# Side-chain choices for a nanobody against a HicB-like antitoxin

The site on this target, a bacterial HicB-like antitoxin of a toxin-antitoxin system, poses a mixed chemical problem. Its strands present nonpolar surface and exposed backbone, while the neighbouring loop carries polar and acidic groups. A binder has to cover the first without leaving the second buried and short of hydrogen-bond partners.

Target sequence: MERTYIGLIHKEPNSDYGVSFPDFPGCITAGDTLERARTMAAEALAIHIEGMASSGLEIPKPSSADAVVAHPDACDAIALVVVKALPEYAELQESP

Starting nanobody (VHH): EVQLVESGGGLVQAGGSLRLSCVASGITLSDRFLAWYRQPPGNERDWVATIGGGFTFYADSVKGRFTVSRDNAKNTLYLQMNSLEPEDTATYYCWDQGLSIWGQGTLVTVSS

A model of the two together, with the target as the first chain:
């Protein structure tokens, strides 16, 4: 089962394009272009979810776009990125 | 071989301050994504702070009290912890995101 999470893209004058995920505290990355930031965001999310699943932690359900834009970190974001993820644990639990 | 070694943990009274260090060998810490995590006794490892890409990020529970920084000349990551509370008691780990490697941890105990 594929899920879609929303990341926040941040930029300061002397920074890369940073990405944070409101649904995943600590899932943070960056790229030196917007396209690289999007690629790095997908990789970082996949790695973060895998680490949570291997530790027996529940994978959060995706927040709505409204919830993401209401998050305190959103006020400094310059863009949103939509990232697809396949929670390994959820796929195995789907069988009827 | 790449290693991360934490130090600076100890016993401190509530309201006190402590600075943790994480010294790297085998890699240069500049321009890397580095993080502090903590594991309270009997609980999961929780994210504390990250530095990278020209940013610092903090968990809500530590914002305003903790500061992550890096000294490139000493190849060292720091966590300055102020206004410590008993709930900050945990083993603190530094983590390199690119290699996904952890240090051994340093214990912080905050007494009331």
């Amino acid at each position: 089962m594929e899920r879609t999470y929303i990341g926040l893209i941040h930029k300061e004058p002397n920074s890369d394009y940073g990405v944070s995920f409101p649904d995943f505290p600590g899932c943070i990355t960056a790229g030196d272009t917007l396209e690289r930031a999007r690629t790095m965001a997908a990789e970082a999310l996949a790695i973060h979810i895998e680490g949570m699943a291997s530790s027996g932690l529940e994978i959060p359900k995706p927040s709505s776009a409204d919830a993401v834009v209401a998050h305190p970190d959103a006020c400094d974001a310059i863009a949103l990125v939509v990232v697809k993820a396949l929670p390994e644990y959820a796929e195995l639990q789907e069988s009827p | 071989e790449v290693q991360l070694v934490e130090s600076g943990g100890g016993l401190v009274q509530a309201g006190g301050s402590l600075r943790l260090s994480c010294v790297a060998s085998g890699i240069t810490l500049s321009d890397r994504f580095l993080a502090w995590y903590r594991q309270p006794p009997g609980n999961e490892r929780d994210w504390v702070a990250t530095i990278g890409g020209g940013f610092t990020f903090y968990a809500d529970s530590v914002k305003g009290r903790f500061t992550v920084s890096r000294d490139n000349a000493k190849n060292t990551l720091y966590l300055q912890m102020n206004s410590l509370e008993p709930e900050d008691t945990a083993t603190y780990y530094c983590w390199d995101q690119g290699l996904s490697i952890w240090g051994q941890g340093t214990l912080v105990t905050v007494s009331s």

All structures and binding outcomes here came from a model, and none was measured. Residues are numbered sequentially along each chain, without an antibody numbering scheme.

In the starting complex, the target's strand residue I28 was surrounded by the binder's F33 (CDR1), W47 (framework), T50 and F57 (both CDR2), and its backbone formed a hydrogen bond with the binder's Q97 (CDR3). The rest of CDR2 met the target between H10 and G18. Each mutant carried one change to the nanobody and was compared with the template, meaning the best design up to that point.

## 1. G53R

The predicted effect of G53R, in CDR2, was strongly negative. The binder's G53 had made a backbone-to-backbone hydrogen bond with the target's loop residue D16. Arginine could in principle pair with that aspartate, but the model found no reliable placement for the mutant, so contacts could not explain the loss. The starting design remained the template.

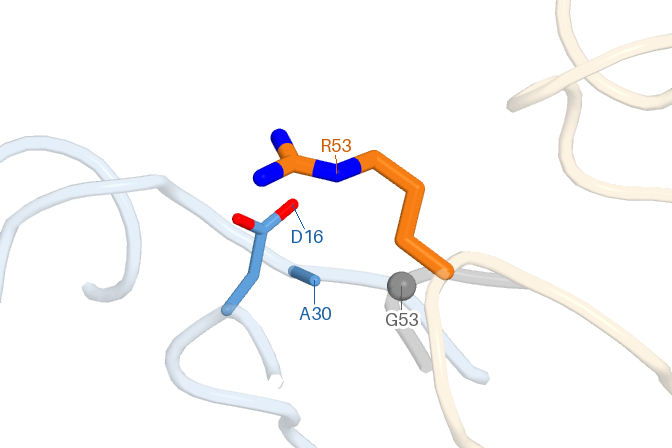
G53R laid onto the template's pose near the target's D16 and A30, with the old side chain in gray, the new one in orange and target residues in blue. Dashes in these pictures mark polar contacts in a single prediction; a bond that most other predictions lack is treated as absent in the text.

## 2. G53K

With G53K, the nanobody was much less likely to bind, by the model. Lysine offered the target's D16 a different positive group, yet again no dependable complex emerged. A complementary charge was evidently not enough on this template, and glycine stayed.

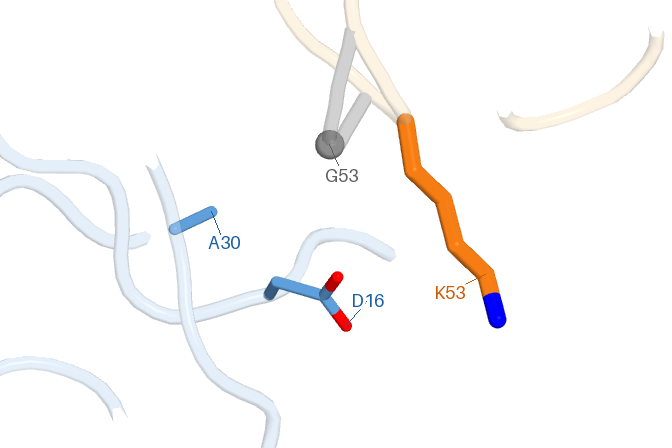
G53K superimposed on the template's pose, with the target's D16 and A30.

## 3. T50Q

T50Q, also in CDR2, had a large negative predicted effect and was dropped. The binder's threonine had rested against the target's I28, whereas the mutant's position was uncertain. A longer side chain ending in a polar amide may be hard to accommodate beside an isoleucine, which offers it no hydrogen bond.

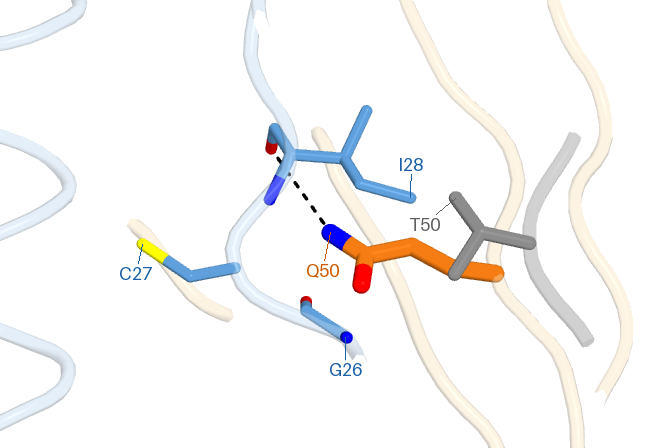
T50Q beside the target's G26, C27 and I28.

## 4. F33M

The CDR1 change F33M made binding more likely, by the model, and this mutant became the template. Phenylalanine had covered the target's I28, T29 and A30, while methionine touched I28 and T29 without reaching A30. Since the gain came with less contact, fit probably mattered more than coverage: a flexible, nonpolar chain may settle against this strand more easily than a rigid ring.

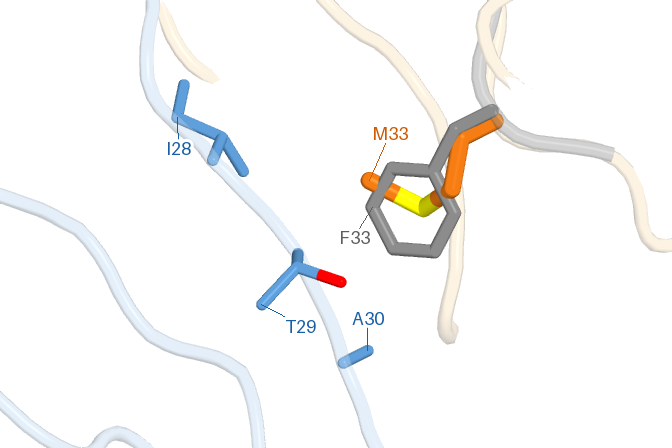
F33M against the target's I28, T29 and A30.

## 5. G53R

On the template carrying M33, the predicted effect of G53R was roughly neutral, and it was not adopted. Arginine preserved glycine's backbone bond to the target's D16 and added a salt bridge to that residue, a hydrogen bond to the backbone of N14, and contact with S15 and D16. Meanwhile, the binder's F55 left the target's H10, K11 and E12 and picked up A30. The gains at one position may have been cancelled by this shift at another.

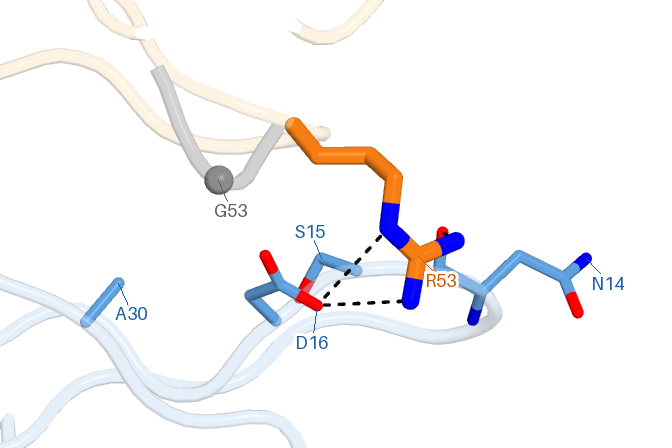
G53R among the target's N14, S15, D16 and A30.

## 6. F57L

F57L, in CDR2, left the nanobody far less likely to bind, by the model, and was discarded. The binder's ring had spanned the target's strand residues H10, S20 and I28. With leucine, the complex could not be modelled with confidence. Leucine is also hydrophobic, so the missing property was plausibly the breadth of an aromatic face.

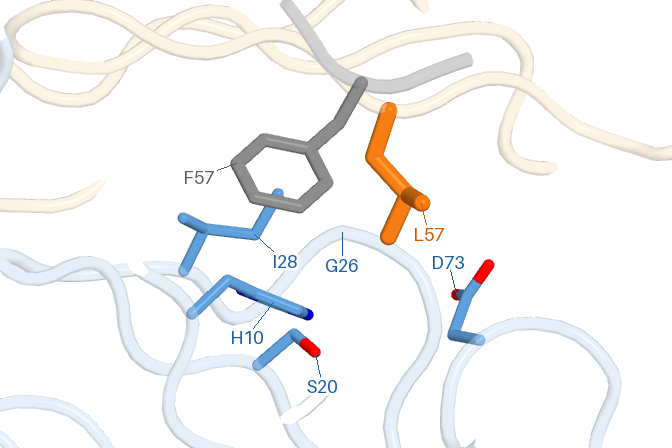
F57L with the target's H10, S20, G26, I28 and D73.

## 7. G53T

For G53T the predicted effect was sharply negative, so glycine was retained. No trustworthy arrangement emerged to show what became of its backbone bond to the target's D16. Threonine branches right beside the main chain and may have restricted a loop shape that glycine adopts easily.

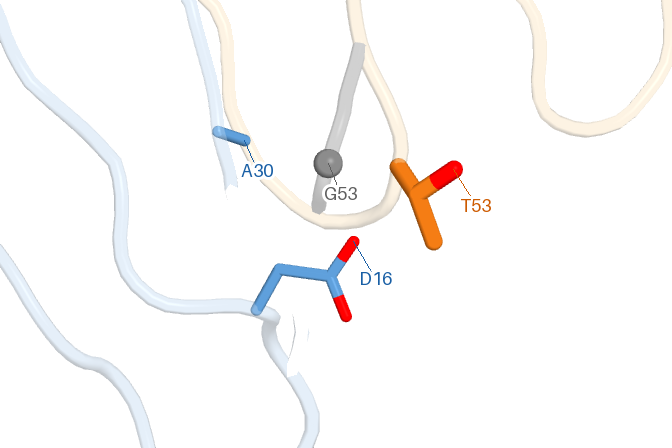
G53T overlaid on the template's pose, near the target's D16 and A30.

## 8. F57W

F57W had a positive predicted effect and joined F33M in the template. Where phenylalanine had touched the target's H10, S20 and I28, tryptophan lay on G18 and I28. A glycine in a strand leaves the backbone uncovered, providing a flat place for a broad ring to rest. That would fit the order at this binder position, with tryptophan ahead of phenylalanine and leucine far behind.

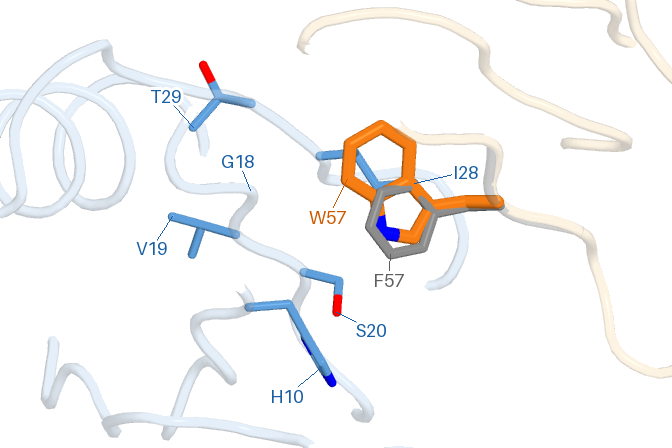
F57W and the target's H10, G18, V19, S20, I28 and T29.

## 9. F55N

By the model, the CDR2 mutant F55N was much less likely to bind, and the template stood. Phenylalanine had lain across the target's H10, K11, E12, S15 and G18, but asparagine made only a hydrogen bond to S15. Even polar residues have carbon surfaces to cover, and a bond that water could equally supply probably did not repay the lost packing.

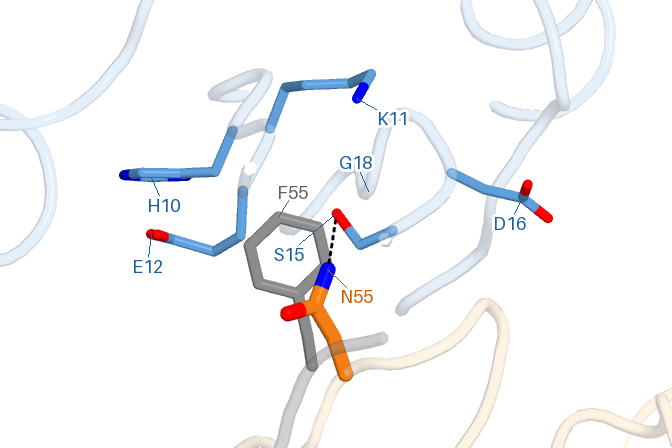
F55N near the target's H10, K11, E12, S15, D16 and G18.

## 10. G53R

With M33 and W57 both in place, G53R had a negative predicted effect and was set aside. Beyond the original backbone bond, arginine formed a salt bridge with the target's D16, leaned on S15 and D16, and hydrogen-bonded to the backbones of N14 and S15. The binder's F55 again exchanged the target's H10, K11 and E12 for A30, while its W57 gained the target's H10 and S20. The contacts do not show why this fared worse than in mutant 5, but the same change clearly depended on its background.

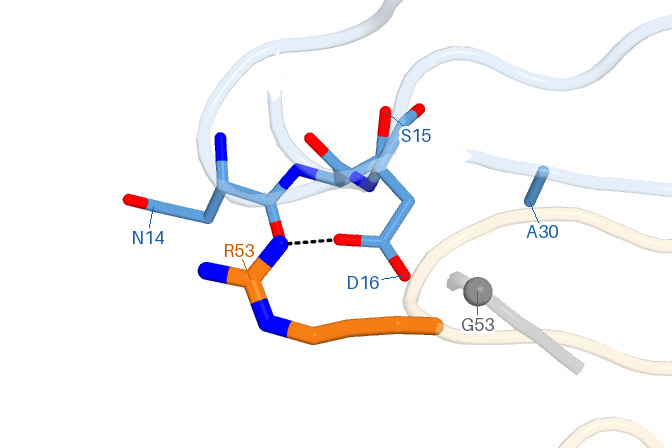
G53R in the template containing W57, with the target's N14, S15, D16 and A30.

## 11. M33F

The reversion M33F lowered the modelled likelihood of binding, so methionine stayed. In this template methionine touched only the target's T29, and phenylalanine restored contact with I28 and A30 as well. The ring thus lost the comparison on both backgrounds despite its wider footprint, supporting the inference that this spot suits a more pliable side chain.

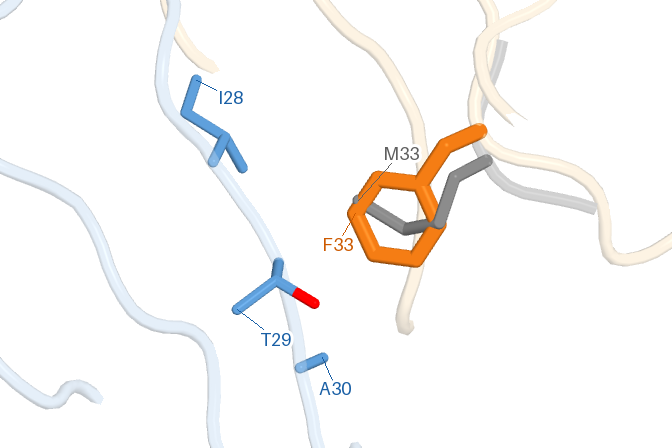
M33F alongside the target's I28, T29 and A30.

## 12. G53N

The predicted effect of G53N was heavily negative, and it was not kept. Asparagine retained the backbone bond to the target's D16, added another hydrogen bond to it and nestled against it. As with arginine, the binder's F55 moved from the target's H10, K11 and E12 toward A30, and its W57 gained the target's S20. That rearrangement may have contributed, though it does not explain the size of the loss.

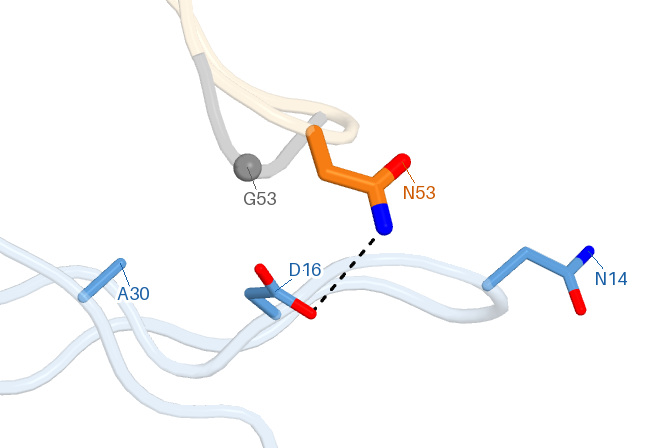
G53N with the target's N14, D16 and A30.

## 13. F55L

F55L was more likely to bind, by the model, and was carried forward with F33M+F57W. Leucine kept phenylalanine's contacts with the target's E12 and S15 but gave up H10, K11 and G18. The binder's framework residue D60 also came close to the target's D73, a potentially repulsive pairing. These contacts do not account for the gain, although a compact nonpolar group might sit against the loop with less strain.

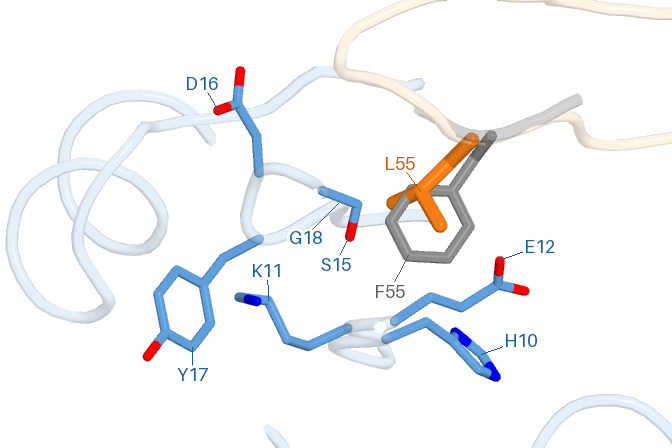
F55L beside the target's H10, K11, E12, S15, D16, Y17 and G18.

## 14. L55S

L55S produced a large negative predicted effect, and leucine was retained. The template's leucine had covered the target's E12 and S15, whereas the serine mutant had no well-defined binding position. Together with asparagine, this suggested that small polar side chains cannot replace nonpolar bulk here.

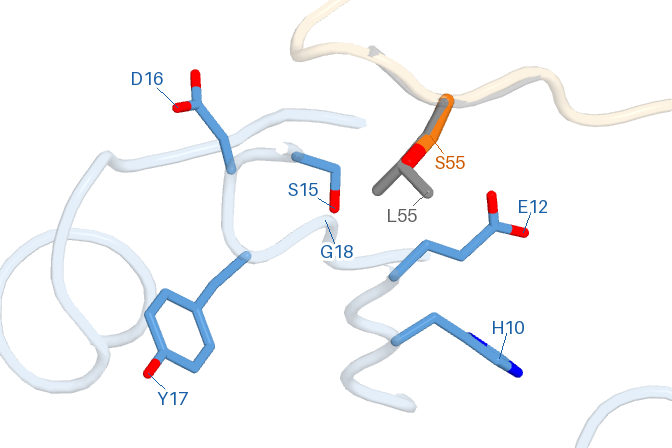
L55S placed on the template's pose, with the target's H10, E12, S15, D16, Y17 and G18.

## 15. G53H

G53H was about as likely to bind as the template, by the model, and did not replace it. Histidine kept the backbone bond to the target's D16, added a further hydrogen bond there, and lay against D16 and A30. The position could therefore accept a sizeable side chain in this setting, but the extra interactions brought no clear benefit, perhaps because they only offset the loss of glycine's flexibility.

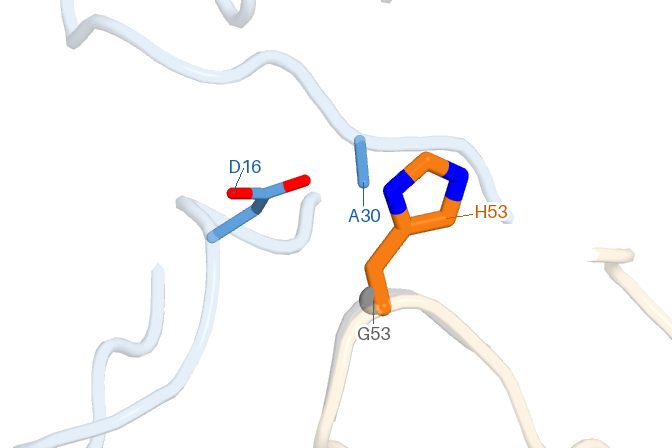
G53H next to the target's D16 and A30.

## 16. L55I

With L55I the predicted effect was strongly negative, and the template was unchanged. Isoleucine still touched the target's S15 but lost leucine's contact with E12. The two side chains are isomers of similar hydrophobicity, which points to shape as the cause. Branching next to the backbone may have shortened the useful reach or disturbed the CDR2 turn.

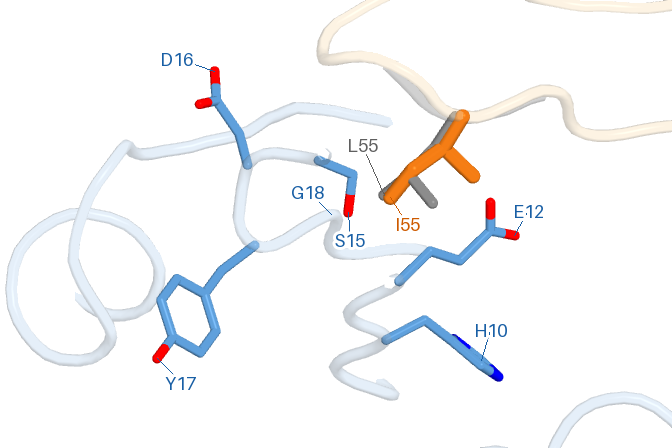
L55I among the target's H10, E12, S15, D16, Y17 and G18.

## 17. M33E

M33E made binding far less likely, by the model, and was rejected. Methionine had lain on the target's I28 and T29. Glutamate kept T29, lost I28 and formed a hydrogen bond to the backbone of A30. Its length and flexibility resemble methionine's, so the likely cost was drawing a carboxylate out of water beside a largely nonpolar patch.

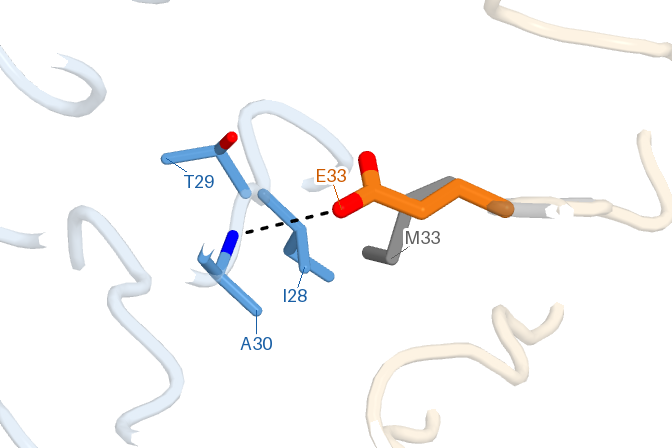
M33E facing the target's I28, T29 and A30.

## 18. G54P

The predicted effect of G54P, in CDR2, was severely negative, so glycine remained. It had only grazed the target's S15, yet the proline mutant could not be reliably positioned. Proline restricts the backbone and removes an amide hydrogen, which may have distorted the turn between the binder's G53 and L55.

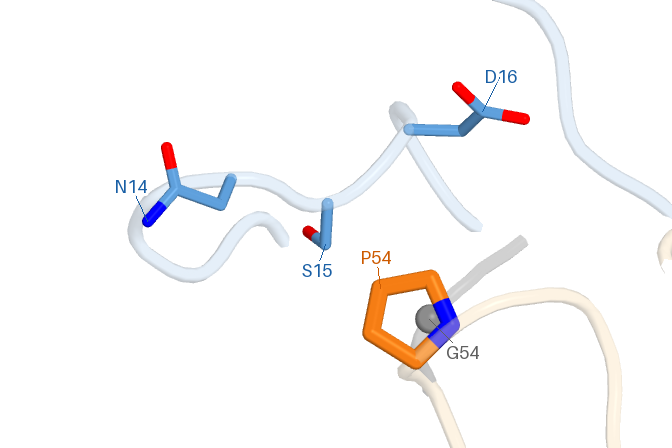
G54P mapped onto the template's pose, near the target's N14, S15 and D16.

## The resulting design

The best design overall was F33M+F55L+F57W. It had a confidently modelled interface and was much more likely to bind than the starting nanobody, by the model.

Final sequence: EVQLVESGGGLVQAGGSLRLSCVASGITLSDRMLAWYRQPPGNERDWVATIGGGLTWYADSVKGRFTVSRDNAKNTLYLQMNSLEPEDTATYYCWDQGLSIWGQGTLVTVSS

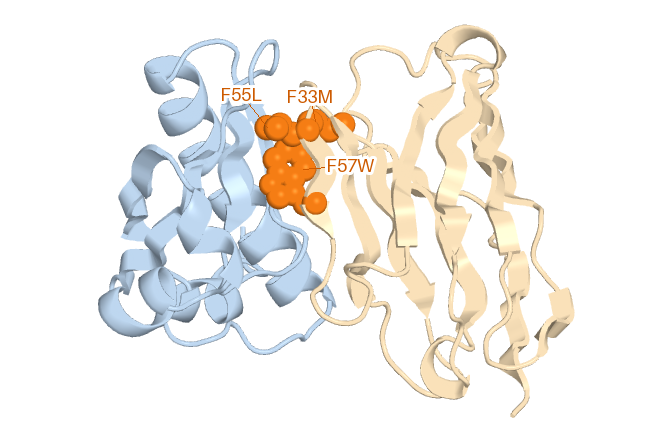
The whole final complex, with the target in pale blue, the binder in pale orange and side chains that differ from the start as orange spheres.

## What this target wants

The predictions favored nonpolar side chains of the right shape around the target's I28. At binder position 33, methionine suited I28 and T29 better than a ring or an acid. At 57, the preference was for a broad aromatic, with tryptophan covering the target's G18 and I28. At 55, leucine did best against the target's E12 and S15, while isoleucine and small polar residues did far worse.

The binder's T50 and W47 completed the packing on I28, its Q97 bonded to that residue's backbone, and its K63 formed a salt bridge with the target's D73. Of these only T50 was varied, and glutamine was disfavored. The binder's D60, close to the same target aspartate, remained an untested possible liability.

In the CDR2 turn, the predictions favored keeping G53, with its backbone bond to the target's D16, and avoiding proline at 54. No replacement at 53 improved on glycine, even with a new salt bridge or hydrogen bond. They also argued against trading nonpolar packing for polar contacts, or choosing a side chain simply because it touches more of the target.